# Fitting a nanobody to a charged, partly hydrophobic site on ribosomal protein S3AE

This site on ribosomal protein S3AE from Pseudomonadota posed a problem of mixed chemistry. Its helices and loops put arginines, acidic residues and hydrophobic side chains close together, so a binder had to cover nonpolar surface while accommodating charges of both signs.

Target sequence: MLQALSFPIRKECPPGACTCNRELLLADPQADLRVLRLTREEEKRLIERIERVCSYAELLHVCERIQAQLGLTLKIAPGSNEVRTVRGLIIELEDRPGLCRKIRQSVPAAVRRCMDRHPEIVYAILDQHDLFRTG

Starting nanobody (VHH): QVQLVESGGALVQPGGSLRLSCAASGFTFSDDLMSWYRQAPGKEREWVAAINLFIDNTSYEDSVKGRFTISRDDARNTVYLQMNSLKPEDTAVYYCARIVGVDKSSPDYWGQGTQVTVSS

All structures and binding effects here were computed rather than measured. Numbering is sequential along each chain and follows no antibody scheme.

In the starting model, the binder's CDR1 faced target R49, H61 and R65, while CDR2 lay against the helical surface around target E42, L46 and Q69. Framework residues and CDR3 met the target's N-terminal loop. Each design below was made from the current lead and compared with it.

## S106->G

Binder S106, in CDR3, had no consistent contact with the target. Introducing S106->G was predicted to raise binding, and this design became the current lead.

G106 only grazed target S6, but the pose shifted. Binder L33, W47 and I55 gained packing against target R37, P8 and R45, respectively. Binder D31 lost its salt bridge to target R49, and binder F54 left target L46 and I66. Glycine's backbone freedom may have allowed a better overall fit.

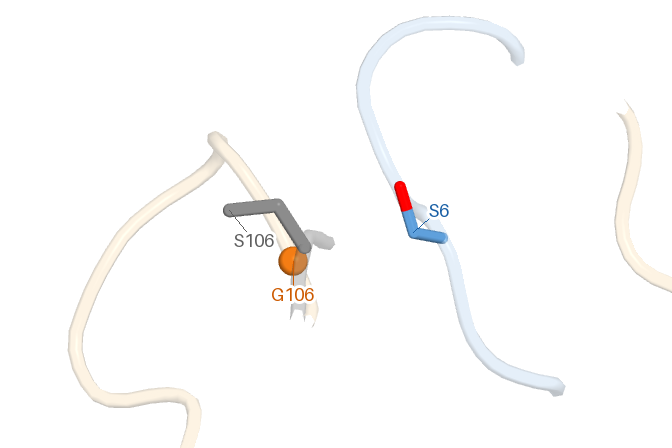
S106->G near target S6, with the old binder laid onto the new pose (old side chain gray, new one orange, target residues blue). In every panel, a dashed line is a polar contact in that particular model; the description keeps to bonds found in a majority of the models.

## L33->F + V100->L

Binder L33, in CDR1, rested against target R37, while V100 in CDR3 had no stable partner. Against the target, the L33->F + V100->L form was predicted to perform on a par with the current lead, which was retained.

F33 skimmed target E42 and Q69, L100 just reached target A68, and binder D31 lost its backbone hydrogen bond to target Q69. The extra bulk apparently found little to grip.

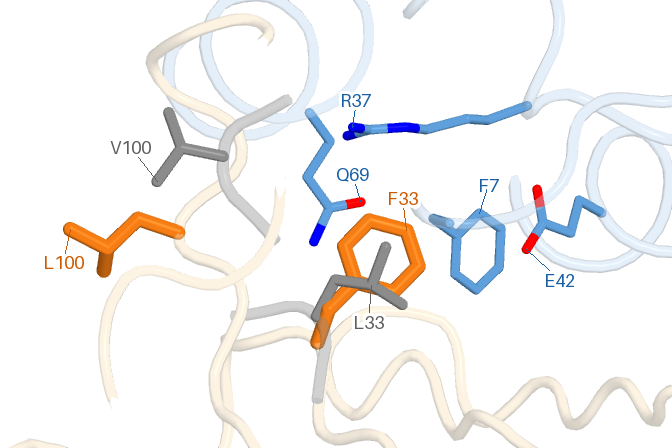
L33->F + V100->L with target F7, R37, E42 and Q69.

## D56->R

Binder D56, in CDR2, hydrogen-bonded to target R45 through its backbone. With D56->R on the binder, modelled affinity roughly matched the current lead, so the substitution was not kept.

R56 preserved that bond, packed against target R45 and formed a salt bridge with target E48. The pose also shifted, undoing the packing gained with G106 while restoring some starting contacts. The gains and losses plausibly cancelled.

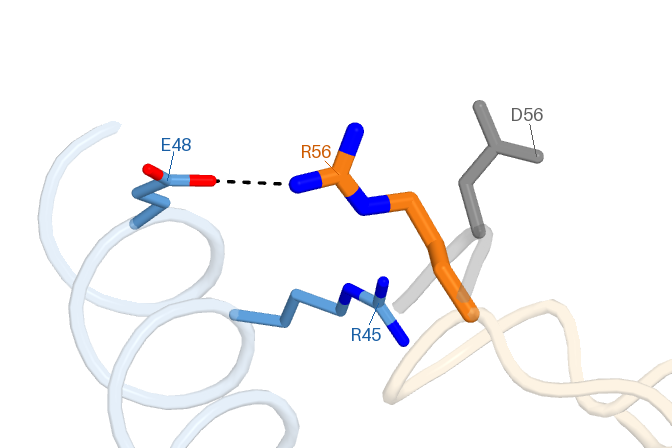
D56->R with target R45 and E48.

## D31->L + L33->F

Binder D31, in CDR1, hydrogen-bonded to target H61 and, through its backbone, to target R65 and Q69. Binder L33 lay against target R37. Introducing D31->L + L33->F was predicted to lower binding sharply.

L31 packed against target H61 and kept only the backbone bond to R65, while F33 brushed target R37 and E42. Since F33 had been tolerated alongside L100, suspicion fell on the loss of D31's polar contacts, although no design isolated it.

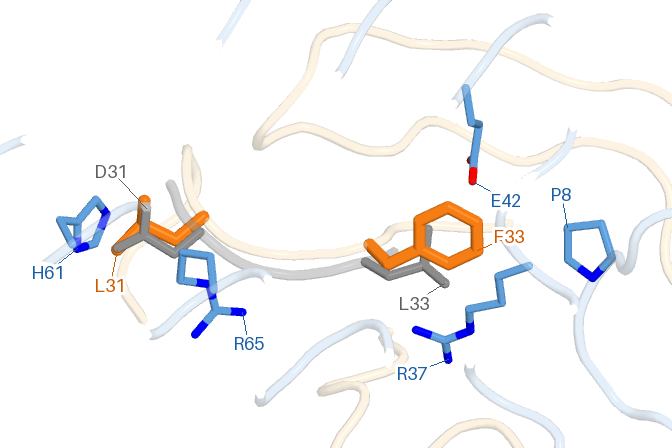
D31->L + L33->F with target P8, R37, E42, H61 and R65.

## I55->D + V102->W

Binder I55, in CDR2, nestled among target E42, R45, L46 and R49, and V102 in CDR3 touched target R34. The I55->D + V102->W form was predicted to perform far worse than the current lead.

No reliable pose emerged. Aspartate may have been costly to bury beside target E42 and L46, or tryptophan may have crowded CDR3, but the effects could not be separated.

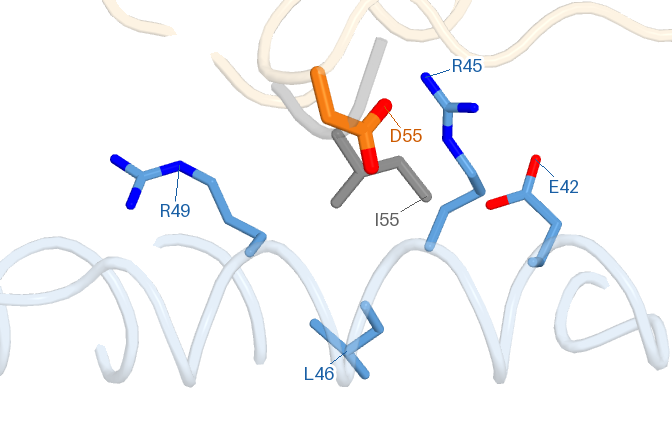
I55->D laid onto the earlier design's pose, with target E42, R45, L46 and R49.

## G101->L

Binder G101, in CDR3, made only glancing contact with target R34. With G101->L, computed affinity fell far below that of the current lead.

L101 found no lasting partner, and the contacts did not explain so large a loss.

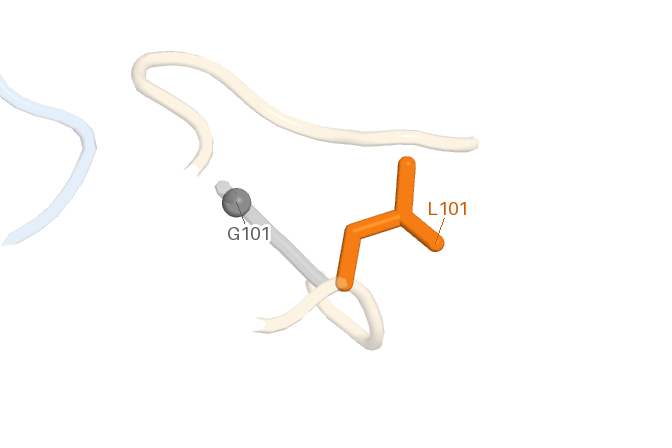
G101->L, with the old binder laid onto the new pose and no target residue close enough to draw.

## N57->D + G106->S

Binder N57, in CDR2, hydrogen-bonded to target E42 and packed against E42 and R45, while binder G106 grazed target S6. Introducing N57->D + G106->S was predicted to weaken binding greatly.

D57 put a negative charge beside target E42, and the pose shifted, recovering several starting contacts. Serine at 106 had already ranked below glycine, so it probably contributed. Replacing an amide donor with a repelling carboxylate likely added to the loss.

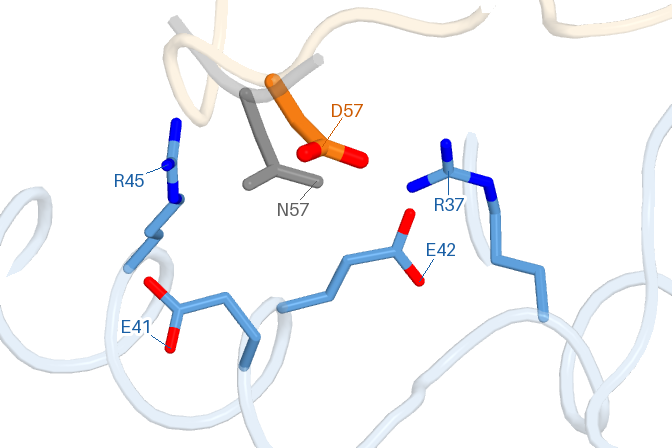
N57->D with target R37, E41, E42 and R45.

## G101->E

Binder G101 still lay at the fringe of target R34. The G101->E form was predicted to perform about as well as the current lead and was not carried forward.

E101 formed a salt bridge with target R34 and packed against target A68. Its CDR3 neighbours gained contacts, but binder L33 lost target R37. Position 101 could evidently hold a side chain, and glutamate perhaps suited these charged surroundings better than leucine had.

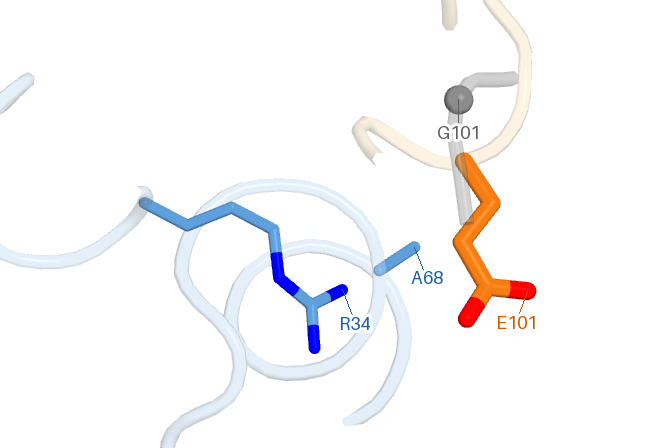
G101->E with target R34 and A68, the old binder laid onto the new pose.

## N57->E

The amide of binder N57 sat against target E42 and R45, hydrogen-bonding to the glutamate. With N57->E alone, predicted affinity dropped steeply relative to the current lead.

The complex could not be placed with confidence. As with aspartate here, the likely trouble was an acid facing target E42 with no side-chain hydrogen to donate.

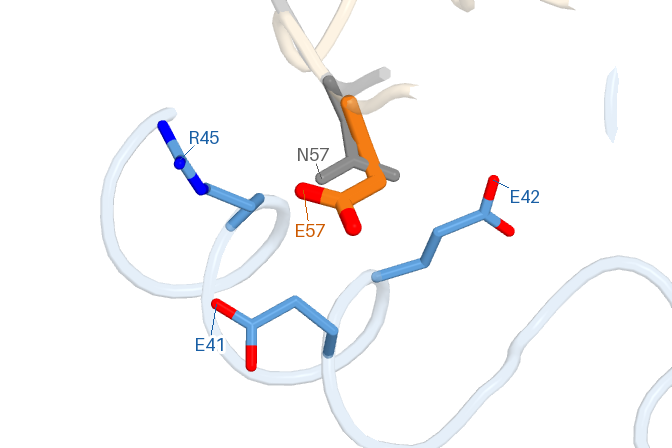
N57->E with target E41, E42 and R45.

## N52->T + D56->E

In CDR2, binder N52 hydrogen-bonded to target E42 and Q69, and the backbone of binder D56 bonded to target R45. Introducing N52->T + D56->E was predicted to lower binding severely.

There was no dependable pose to inspect. Position 56 had tolerated arginine, which hinted that the shorter, branched threonine failed to replace N52's bonds, but neither substitution was tested alone.

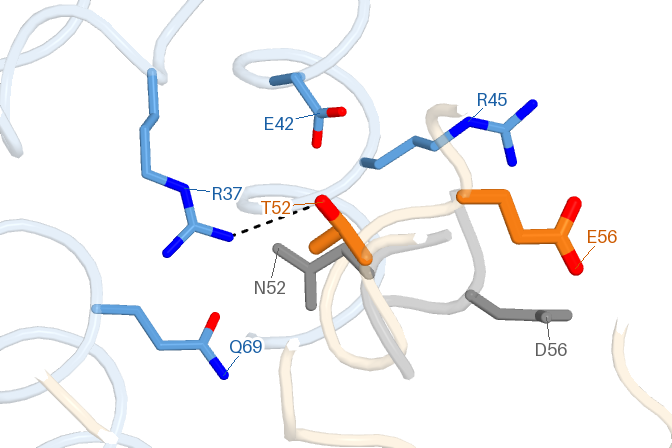
N52->T + D56->E with target R37, E42, R45 and Q69.

## F54->L

Binder F54, in CDR2, laid its ring against target R49, V62 and R65. The F54->L form was predicted to perform worse than the current lead.

In a shifted pose, L54 contacted target L46, R65, I66 and Q69, while binder L33, W47 and I55 each lost some packing. Leucine still found hydrophobic partners, but a flat ring probably fitted better between the target's arginines.

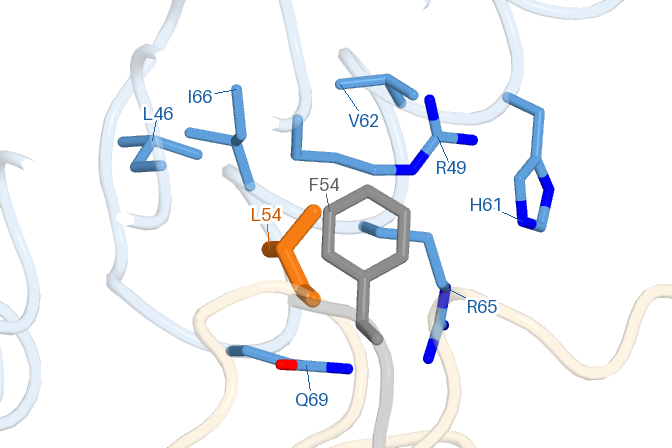
F54->L with target L46, R49, H61, V62, R65, I66 and Q69.

## I99->H + K104->R

Both of these binder CDR3 residues made only light contact, I99 with target S6 and F7, and K104 with target P29 and L33. With I99->H + K104->R, predicted affinity increased, and the design became the current lead, retaining G106.

H99 had no consistent partner in this model, whereas R104 packed against target D32. Arginine's broad, hydrogen-donating guanidinium may have suited that acidic loop, though the gain could be assigned only to the pair.

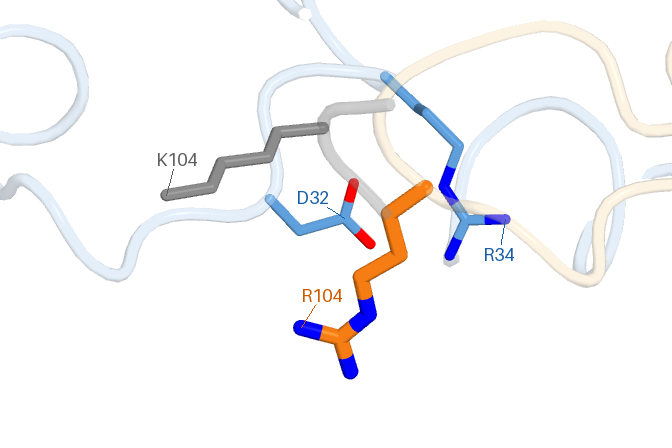
K104->R with target D32 and R34, the old binder laid onto the new pose.

## R104->F

The binder's new R104 lay against target D32. Introducing R104->F was predicted to reduce binding drastically.

No trustworthy pose was obtained. Phenylalanine offered a flat surface without charge or hydrogen-bond donors, which suggested that this target loop needed a polar partner.

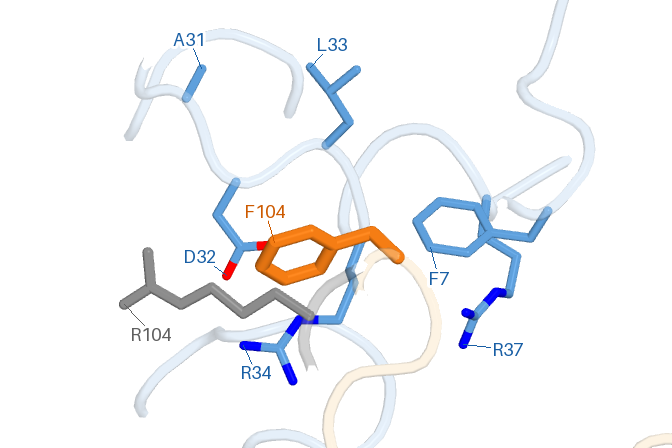
R104->F laid onto the earlier design's pose, with target F7, A31, D32, L33, R34 and R37.

## F54->Y

Binder F54 remained packed among target R49, V62 and R65. Against the target, the F54->Y form was predicted to perform far worse than the current lead.

Y54 touched the same residues plus target H61 and hydrogen-bonded to target R65, but the nanobody adopted a different pose. Those local contacts did not explain the loss. Possibly the added hydroxyl could not be accommodated in the previous orientation.

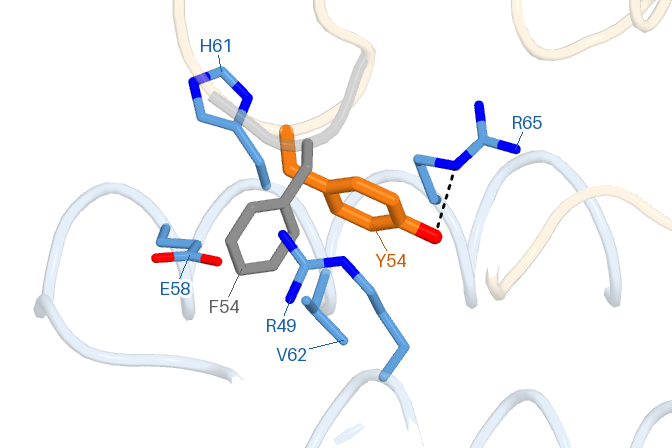
F54->Y with target R49, E58, H61, V62 and R65, the old binder laid onto the new pose.

## I55->W

Binder I55 packed against target E42, R45, L46 and R49. With I55->W, modelled affinity increased, and this design became the current lead.

W55 kept those partners, reached target Q69 and L70, and hydrogen-bonded to target E42. The indole probably filled more of the space between the helices while offering its NH to the glutamate. Elsewhere, binder N52, D103 and R104 gained hydrogen bonds to target E42, S6 and D28, respectively, while binder D56 lost its bond to target R45.

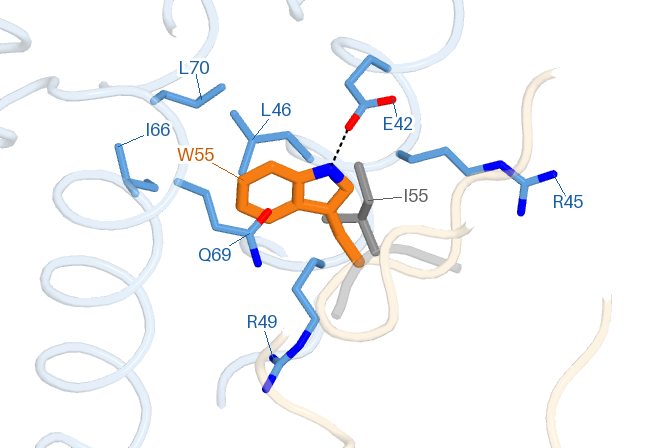
I55->W with target E42, R45, L46, R49, I66, Q69 and L70.

## R104->E

Binder R104 now hydrogen-bonded to the backbone of target D28, P29 and A31 and packed against P29. Introducing R104->E was predicted to lower binding.

E104 sat near the like charge of target D32, and binder L33, V102 and D103 lost contacts. Glutamate, like phenylalanine, cannot donate side-chain hydrogen bonds to backbone carbonyls, which may explain why neither matched arginine.

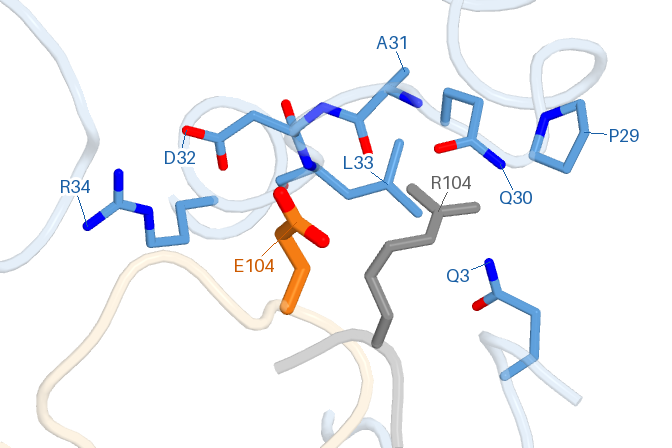
R104->E with target P29, Q30, A31, D32 and their neighbours.

## F54->D

Binder F54 packed against target R49, H61, V62 and R65, with a backbone hydrogen bond to R49. The F54->D form was predicted to perform far worse than the current lead.

The model gave no convincing pose. Despite the nearby arginines, a small carboxylate apparently could not replace the ring's packing.

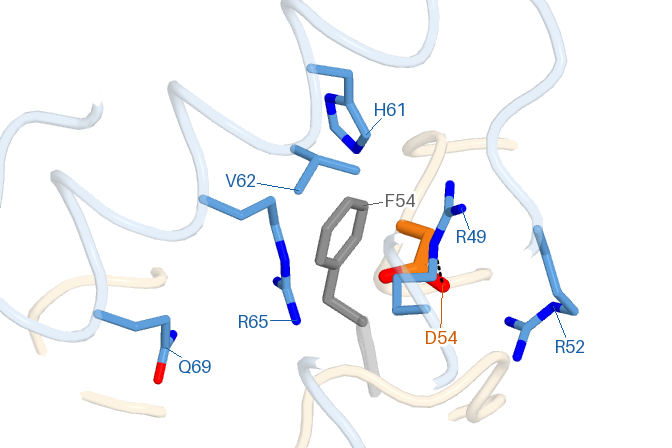
F54->D with target R49, R52, H61, V62, R65 and Q69.

## N52->D + N57->L

Binder N52 and N57 both hydrogen-bonded to target E42, and N52 also bonded to target Q69. With N52->D + N57->L, expected affinity decreased greatly relative to the current lead.

The pose was too uncertain to interpret. Removing both amides probably deprived target E42 of donors while adding an acid nearby, though each substitution's share remained unknown.

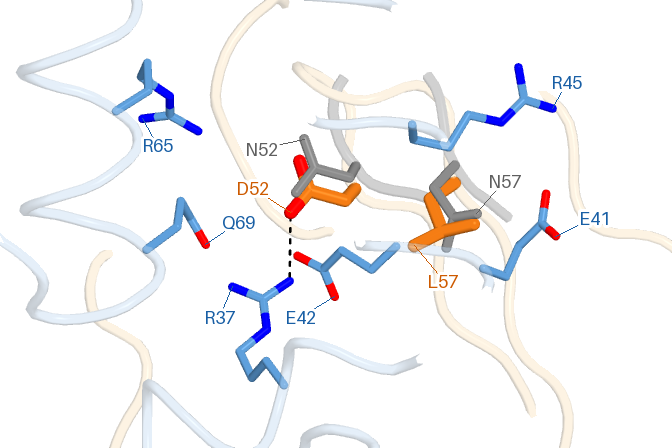
N52->D + N57->L with target R37, E41, E42, R45, R65 and Q69.

## The overall best design and what this target wants

The best design carried S106->G + I99->H + K104->R + I55->W. It was predicted to bind far better than the start, with a confidently modelled interface.

Final sequence: QVQLVESGGALVQPGGSLRLSCAASGFTFSDDLMSWYRQAPGKEREWVAAINLFWDNTSYEDSVKGRFTISRDDARNTVYLQMNSLKPEDTAVYYCARHVGVDRSGPDYWGQGTQVTVSS

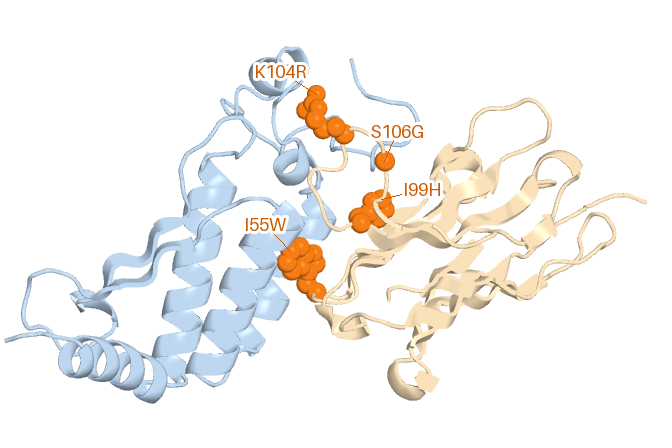
The whole final complex, with the target pale blue, the binder pale orange and side chains that differ from the start as orange spheres.

The predictions favored a CDR2 that combined aromatic packing with hydrogen-bond donors. Binder F54 lay against target R49, V62 and R65, where leucine, tyrosine and aspartate all fared worse. Binder W55 reached from target L46 to L70 and joined binder N52 and N57 in bonding to target E42. In CDR1, binder D31 bonded to target H61, and binder D32, which was never varied, paired with target R65.

In CDR3, the predictions favored glycine at 106 and arginine at 104, whose donors met the target backbone around P29. Binder H99 packed against target F7 in the final model, but its own contribution was never isolated. Framework residues covered target L5 and P8.

The models argued against acids facing target E42 or D32, against replacing the CDR2 asparagines, and against leucine at binder position 101 or phenylalanine at 104. New salt bridges from binder positions 56 and 101 brought no net predicted gain. Overall, the predictions favored well-fitted rings on the target's helices, with donors aimed at its E42 and its loop backbone.